Editing a minibinder against a Streptomyces YgjP-like protein

The starting design is a 92-residue minibinder that lays two helices against its target, a YgjP-like metallopeptidase domain-containing protein from an unclassified Streptomyces. Every structure here, and every gain, loss or tie in binding, is a computed estimate rather than a measurement.

Target sequence: GGRAIAEWYAACGSRWLTVRMPSYAGMIGVSSKALVVRDLGPRWGACAPDGTITVHWAVLQLPAALVDLVLVHELCHLRAPGHGAAFRGLVRRTLPDADERERRFAEEEPELWRGAVR

Starting design: SVEALVRVIRRHGSILISLAERIRSGEATPAVIQNLKDSAELAHYQIKEAGRAIGLDLSDELLKEFIRQAILHGQEAVDKFVERVKEMKRAQ

Predicted structure:
Amino acid sequence: GGRAIAEWYAACGSRWLTVRMPSYAGMIGVSSKALVVRDLGPRWGACAPDGTITVHWAVLQLPAALVDLVLVHELCHLRAPGHGAAFRGLVRRTLPDADERERRFAEEEPELWRGAVR
Amino acid sequence: SVEALVRVIRRHGSILISLAERIRSGEATPAVIQNLKDSAELAHYQIKEAGRAIGLDLSDELLKEFIRQAILHGQEAVDKFVERVKEMKRAQ
């Protein structure tokens, strides 16, 4: 059922994102301690003080460009805490089309399964 | 279970169809094209791994053909592949 799909996405997501993360981390100029994919409740991503990047498993139901947006947002927190101008600038330098990706993410977010019965 | 694999196939098929439609409607920018390429790789990887998890070895050739057909022919191709996958599992 639903639990099996969530566990599946978490396992596959971890492997997929581990392959993609080094390139983005290099572009941003950071190094994460670890990458975890799991249920994260109402949040799509998190950056822990120890440098662990967490991505919600449901994010892997998105087009690849939006998966990358979440990953880049959390990696940028390793260098620019908060959501001010420095953070936004870093995201835009890393993903020049970040504003478009954020608009698309807002369109997709209500449709993501596993936080709402559809 | 085969139902879990079917859900993965349908979700990623939907992503490919949507991106292909954006390209055909005139949004053939480098970013949209790259998104389709990356999303196809993600779909290939996820469907292959979901198949392996239920003991079904989906060849790279089969998955490449599914992805091509989904991009070209949309939902009809997705439905056909779902039925093929169900048949393959029953044959085990």

The binder's first helix runs past the target's Ile5, Tyr9 and the stretch from Gln61 to Pro63. Its second helix lies along the target's Trp8, Tyr9, Cys12 and Trp16 and hydrogen-bonds to the backbone of Ala64 and Ala65. Salt bridges link binder Arg11 to target Glu108, binder Glu27 to target Arg104, and binder Asp38 to target Arg20. Each round edits the running best, which at first is this design, and edits always refer to binder positions.

1. Does L5E make the binder less effective at binding the target? Yes, far less effective, according to the prediction. Leu5, in the binder's first helix, has no lasting contact with the target, yet with glutamate there the binder cannot be placed reliably. The contacts do not explain this, though a charge in place of leucine may disturb the binder's own packing. The edit is dropped.

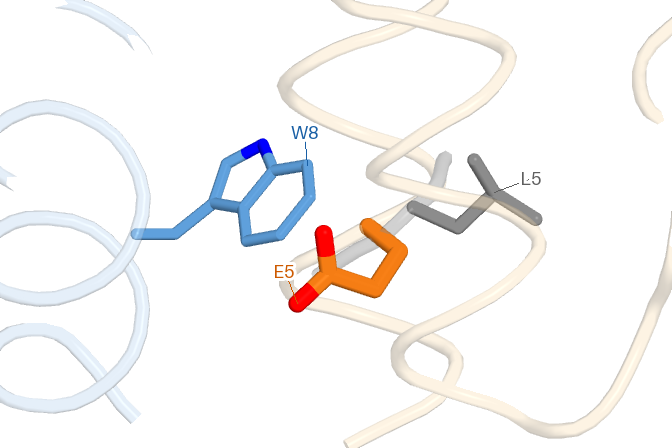
L5E overlaid on the earlier pose near target Trp8, with the old side chain gray, the new one orange and target residues blue, as in all the close-ups. Dashes in these pictures mark polar contacts in a single prediction; the text counts only contacts that most of the models share.

2. What happens to binding if we go with R11P? It is predicted to get much weaker. Binder Arg11, in the first helix, rests against target Gln61, hydrogen-bonds to its backbone and pairs with Glu108. The proline variant has no dependable binding position. Proline cannot make those polar links and tends to break helices, and either could be responsible. Arg11 stays.

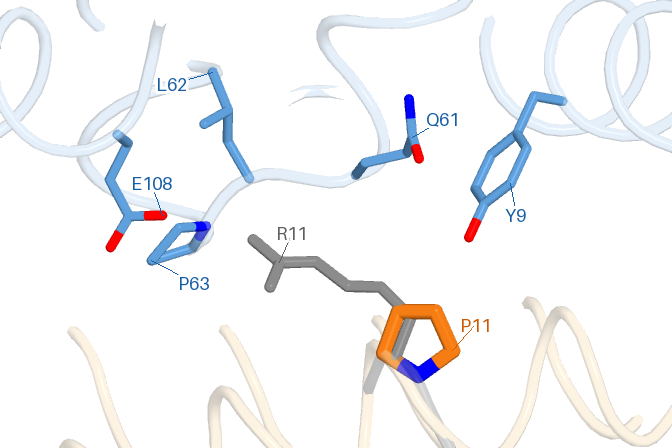
R11P overlaid on the earlier pose, with target Tyr9, Gln61, Leu62, Pro63 and Glu108.

3. What is the call on N35K: keep, cut or indifferent? Cut; predicted binding worsens sharply. Binder Asn35, in the second helix, sits against target Ala65 and hydrogen-bonds to its backbone. With lysine, no convincing complex emerges. A long, positive side chain probably suits neither this close approach to the backbone nor the nearby target Arg104.

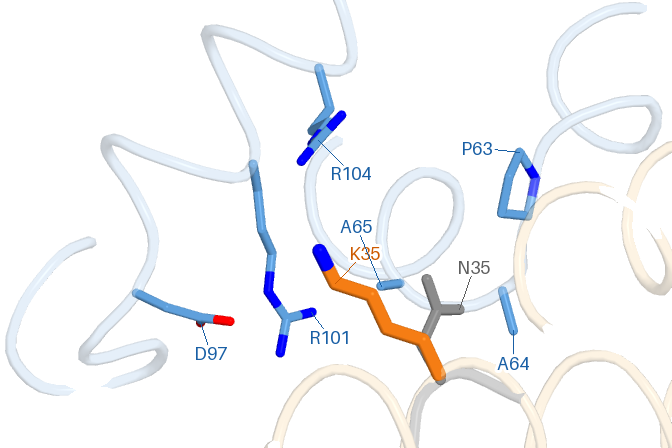
N35K overlaid on the earlier pose, with target residues including Ala64, Ala65 and Arg104.

4. Is the binder less effective with V8T? Yes, much less so in the model. Binder Val8, in the first helix, only grazes target Trp8 and Tyr9, and the threonine variant leaves the binder's placement uncertain. Threonine has nearly valine's shape but swaps a methyl for a hydroxyl, so this spot beside two aromatic rings seems to need a nonpolar group. Val8 stays.

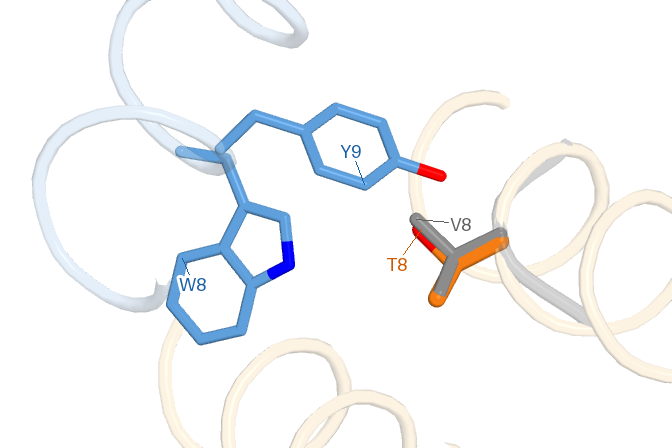
V8T overlaid on the earlier pose, beside target Trp8 and Tyr9.

5. What does N35D do to binding? It improves in the prediction. Binder Asp35 keeps asparagine's contact and backbone hydrogen bond with target Ala65, adds a bond to the backbone of Ala64, and forms a salt bridge with Arg104, which binder Glu27 gives up. A short carboxylate can accept hydrogen bonds from backbone amides while pairing with arginine, which likely explains the gain. This becomes the running best.

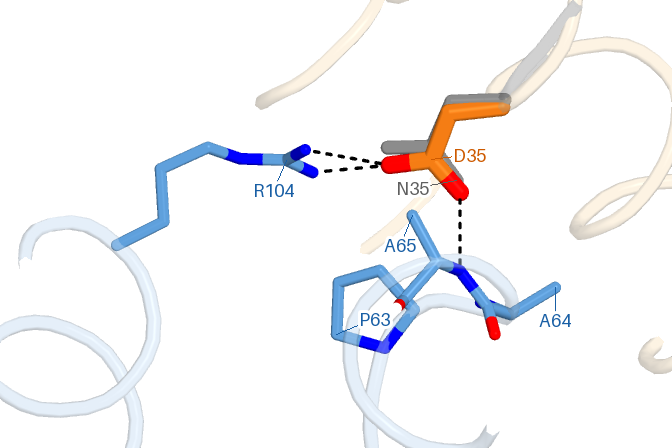
N35D with target Pro63, Ala64, Ala65 and Arg104.

6. Keep, cut or indifferent on D35E? Cut; computed binding falls steeply. Binder Asp35 engages both the target's Ala64–Ala65 backbone and Arg104, whereas the glutamate variant finds no reliable fit. The charge is the same, so length is the likely problem: an extra methylene could carry the carboxylate past its partners.

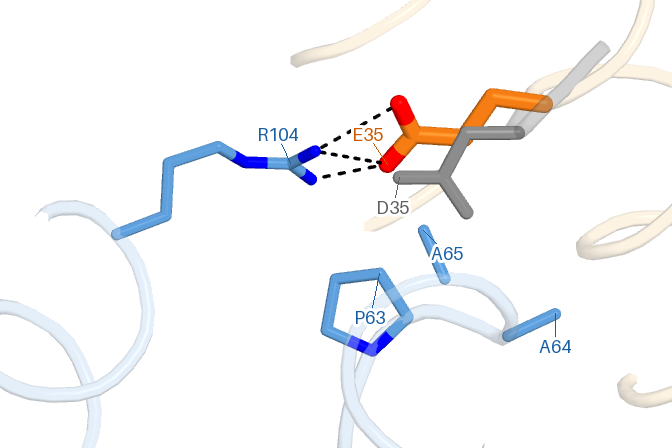
D35E with target Pro63, Ala64, Ala65 and Arg104.

7. Does E49D leave the binder less effective? No, it is predicted to be far more effective. Binder Glu49, in the second helix, lies against target Cys12, while Asp49 instead forms a salt bridge with Arg15. Its neighbors adjust: binder Tyr45 leaves Cys12 and Arg15, Gln46 meets Cys12, Leu42 reaches target Leu60, and His12 settles against target Tyr9. The shorter acid appears to find a charged partner while letting the helices seat more closely. The edit joins the running best.

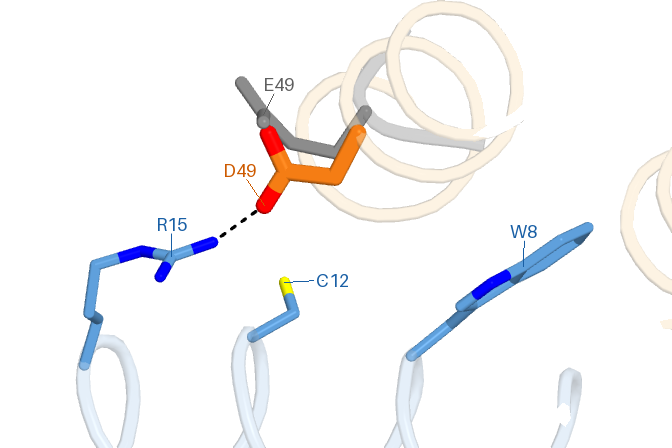
E49D with target Trp8, Cys12 and Arg15.

8. What happens to binding with A4V? It is expected to get weaker. Valine at this first-helix position touches target Ile5 and Trp8, just as alanine does. Elsewhere, binder Arg7 loses target Trp113, His12 no longer rests against Tyr9, and Leu42 loses Leu60. The larger, branched side chain may prop the binder slightly away from the surface. The binder keeps Ala4.

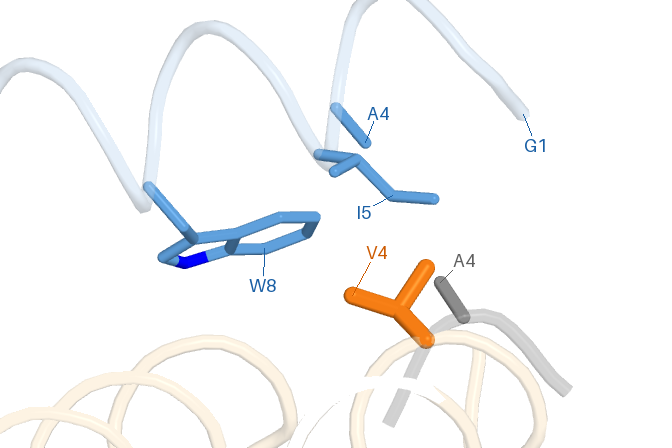
A4V with target Gly1, Ala4, Ile5 and Trp8.

9. What is the call on D38F? Cut; modelled binding is far worse. Binder Asp38, in the second helix, forms a salt bridge with target Arg20. Phenylalanine cannot form that bridge, and the variant yields no trustworthy complex. With no new contacts to inspect, the cause is unclear, and this round alone cannot show that the charge is required.

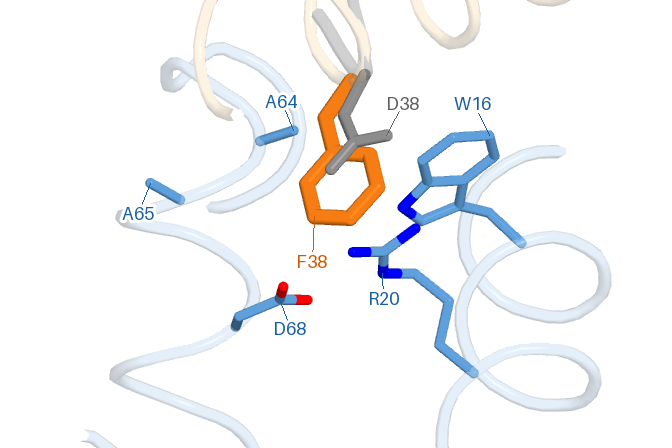
D38F overlaid on the earlier pose, with target residues including Trp16, Arg20 and Asp68.

10. Do V32I, Y45L and Q46L together make the binder less effective? No, more effective, by the prediction. All are in the second helix. Binder Ile32 brushes target Arg104, where valine had no lasting contact. Leu45 takes over tyrosine's contact with target Trp16, Leu46 takes over glutamine's with Tyr9 and Cys12, and binder His12 gains contact with Gln61. Leucines plausibly suit this largely nonpolar face, but no single edit can be credited. All three enter the running best.

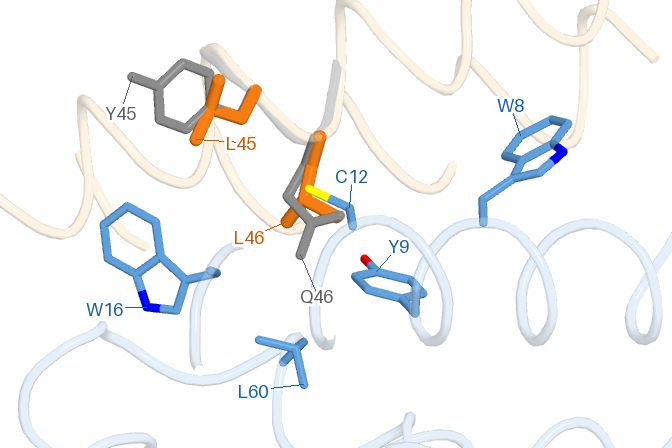
Q46L and Y45L with target Trp8, Tyr9, Cys12, Trp16 and Leu60.

11. What happens if we go with V8A, R22Q and D35Q? Predicted binding gets much weaker. Binder Val8 now sits against target Trp8 and Tyr9, but alanine only skims Tyr9. Gln22, in the first helix, gives up arginine's salt bridge with target Glu100, though it also removes a positive charge near Arg104. Gln35 still touches Ala65 but loses aspartate's backbone hydrogen bonds and salt bridge. Binder Ala4, Arg7 and His12 also lose contacts. The blame cannot be apportioned, and the set is dropped.

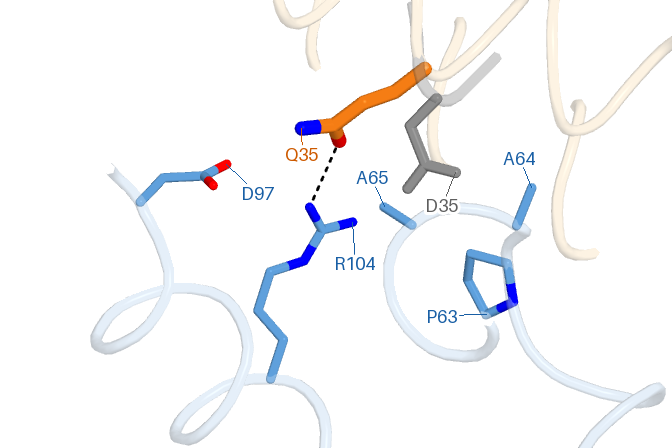
D35Q with target Pro63, Ala64, Ala65, Asp97 and Arg104.

12. Keep, cut or indifferent on L5Y, A31G and L46E? Cut; binding is predicted to worsen greatly. In the running best, binder Leu5 grazes target Trp8, Ala31 in the second helix grazes Asp97, and Leu46 lies against Tyr9 and Cys12. The variant cannot be placed with any certainty. Tyrosine adds bulk, glycine can loosen a helix, and glutamate brings charge to a nonpolar contact, so any of them could contribute.

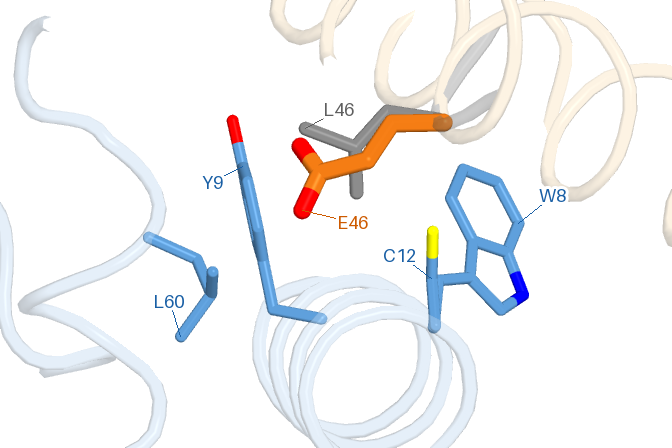
L46E overlaid on the earlier pose, with target Trp8, Tyr9, Cys12 and Leu60.

13. Does E41Q make the binder less effective? No; it is about equally effective in the model. Binder Glu41, in the second helix, leans on target Trp16, and glutamine does the same. The contact seems to depend on the side chain's carbon stem and not its charge. The running best is unchanged.

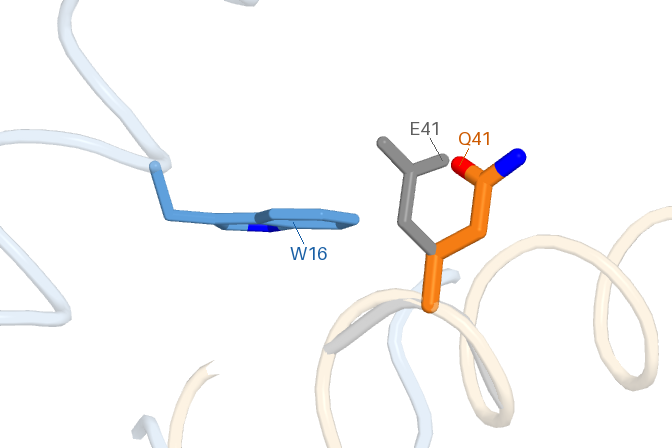
E41Q beside target Trp16.

14. What happens to binding with E41L? Nothing much; the prediction is roughly unchanged. Leucine meets target Trp16 as glutamate does and adds no new partner. With acidic, neutral polar and nonpolar residues faring alike, binder position 41 looks tolerant. Glu41 stays.

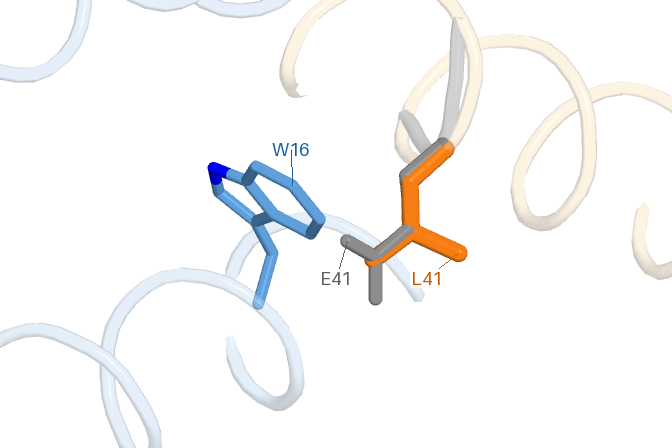
E41L beside target Trp16.

15. What is the call on D38W? Indifferent; computed binding is about flat. Binder Trp38 lies against target Arg20 in place of aspartate's salt bridge, and the negative charge near target Asp68 is gone. Binder Leu45 also gains contact with Cys12. These changes may offset the lost bridge, which is evidently dispensable here. The contacts do not say why phenylalanine fared so differently in an earlier design. Asp38 is retained.

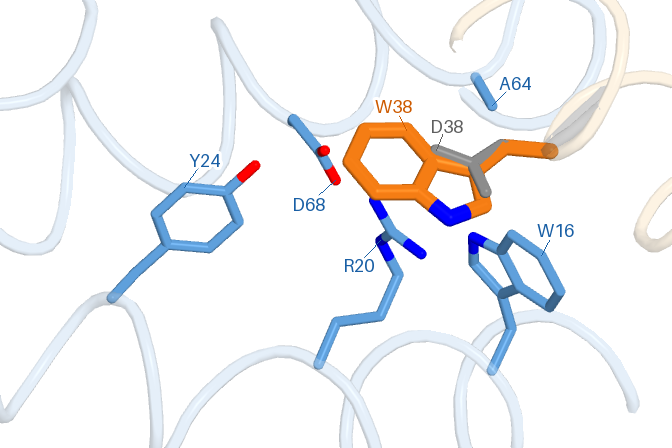
D38W with target Trp16, Arg20, Tyr24, Ala64 and Asp68.

16. Is the binder less effective with L45F? No; it is predicted to be about as effective. Binder Leu45 touches target Trp16, and phenylalanine extends this to Cys12 and Arg15. Binder Leu42 gains target Ala64, while Leu46 and Asp49 gain Trp8. In the first helix, however, Ala4 loses Trp8, Arg7 loses Ile5, and His12 no longer rests against Tyr9. One helix seems to gain what the other gives up, and Leu45 stays.

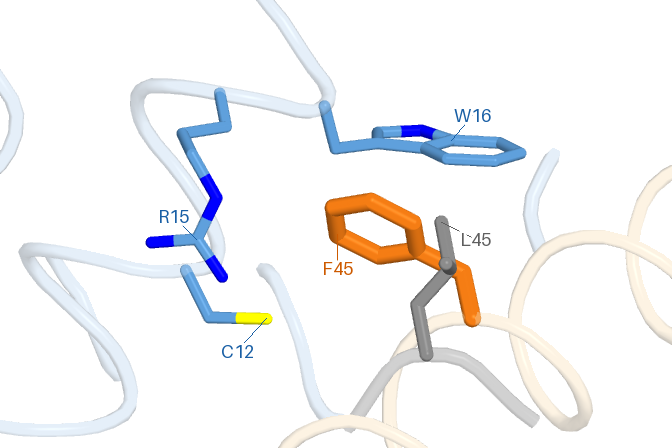
L45F with target Cys12, Arg15 and Trp16.

17. What happens to binding if we go with R7F? Very little, in the prediction. Binder Arg7, in the first helix, lies against target Ile5 and Trp113, and phenylalanine keeps the same partners. The position probably supplies surface for packing, with charge mattering little. The edit is not carried forward.

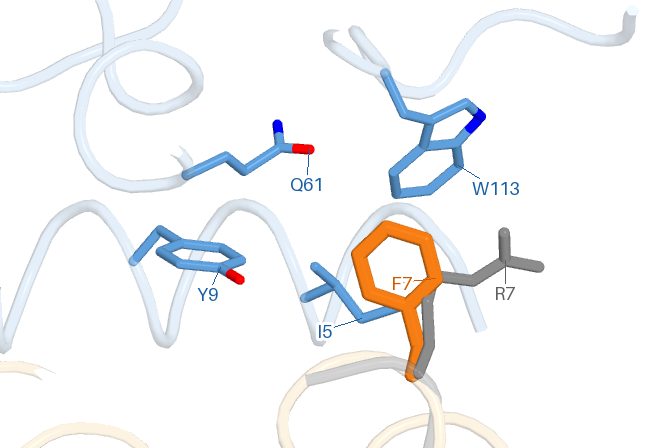
R7F with target Ile5, Tyr9, Gln61 and Trp113.

The best design overall is the one from round 10, carrying V32I, N35D, Y45L, Q46L and E49D. It is predicted to bind far better than the starting design, and its interface is modelled with confidence.

Final design: SVEALVRVIRRHGSILISLAERIRSGEATPAIIQDLKDSAELAHLLIKDAGRAIGLDLSDELLKEFIRQAILHGQEAVDKFVERVKEMKRAQ

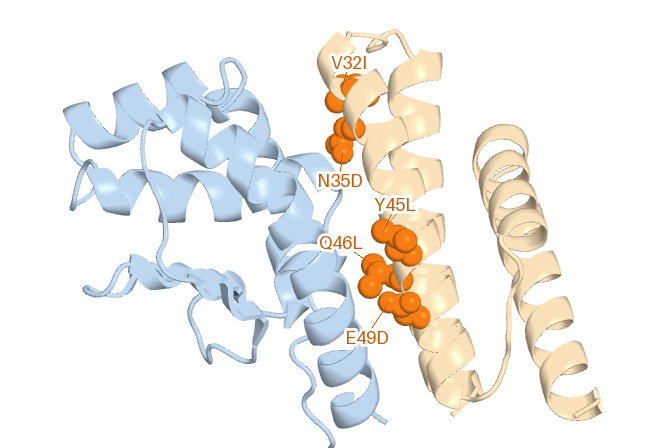
The whole final complex, with the target pale blue, the binder pale orange and the side chains that differ from the start as orange spheres.

For this target, the predictions favor short acids at two places on the binder's second helix. Asp35 meets the target's Ala64–Ala65 backbone and Arg104, and Asp49 pairs with Arg15. Glutamate does much worse at both. Between them, binder Leu42, Leu45 and Leu46 give a nonpolar surface to the target's Tyr9, Cys12, Trp16 and Leu60, though the benefit of the last two is seen only together with Ile32.

On the first helix, the predictions favor keeping a small Ala4 against target Ile5 and Trp8, a nonpolar Val8 against Trp8 and Tyr9, and Arg11 for its links to Gln61 and Glu108. There is more freedom at binder positions 7 and 45, which accept phenylalanine, and at 41, which accepts glutamine or leucine. Position 38 is less predictable, accepting tryptophan in one design but not phenylalanine in another.

The predictions argue against lysine or glutamate at binder position 35, valine at 4, threonine at 8 and proline at 11. They also warn against glutamate at 5, even though that position has little contact with the target.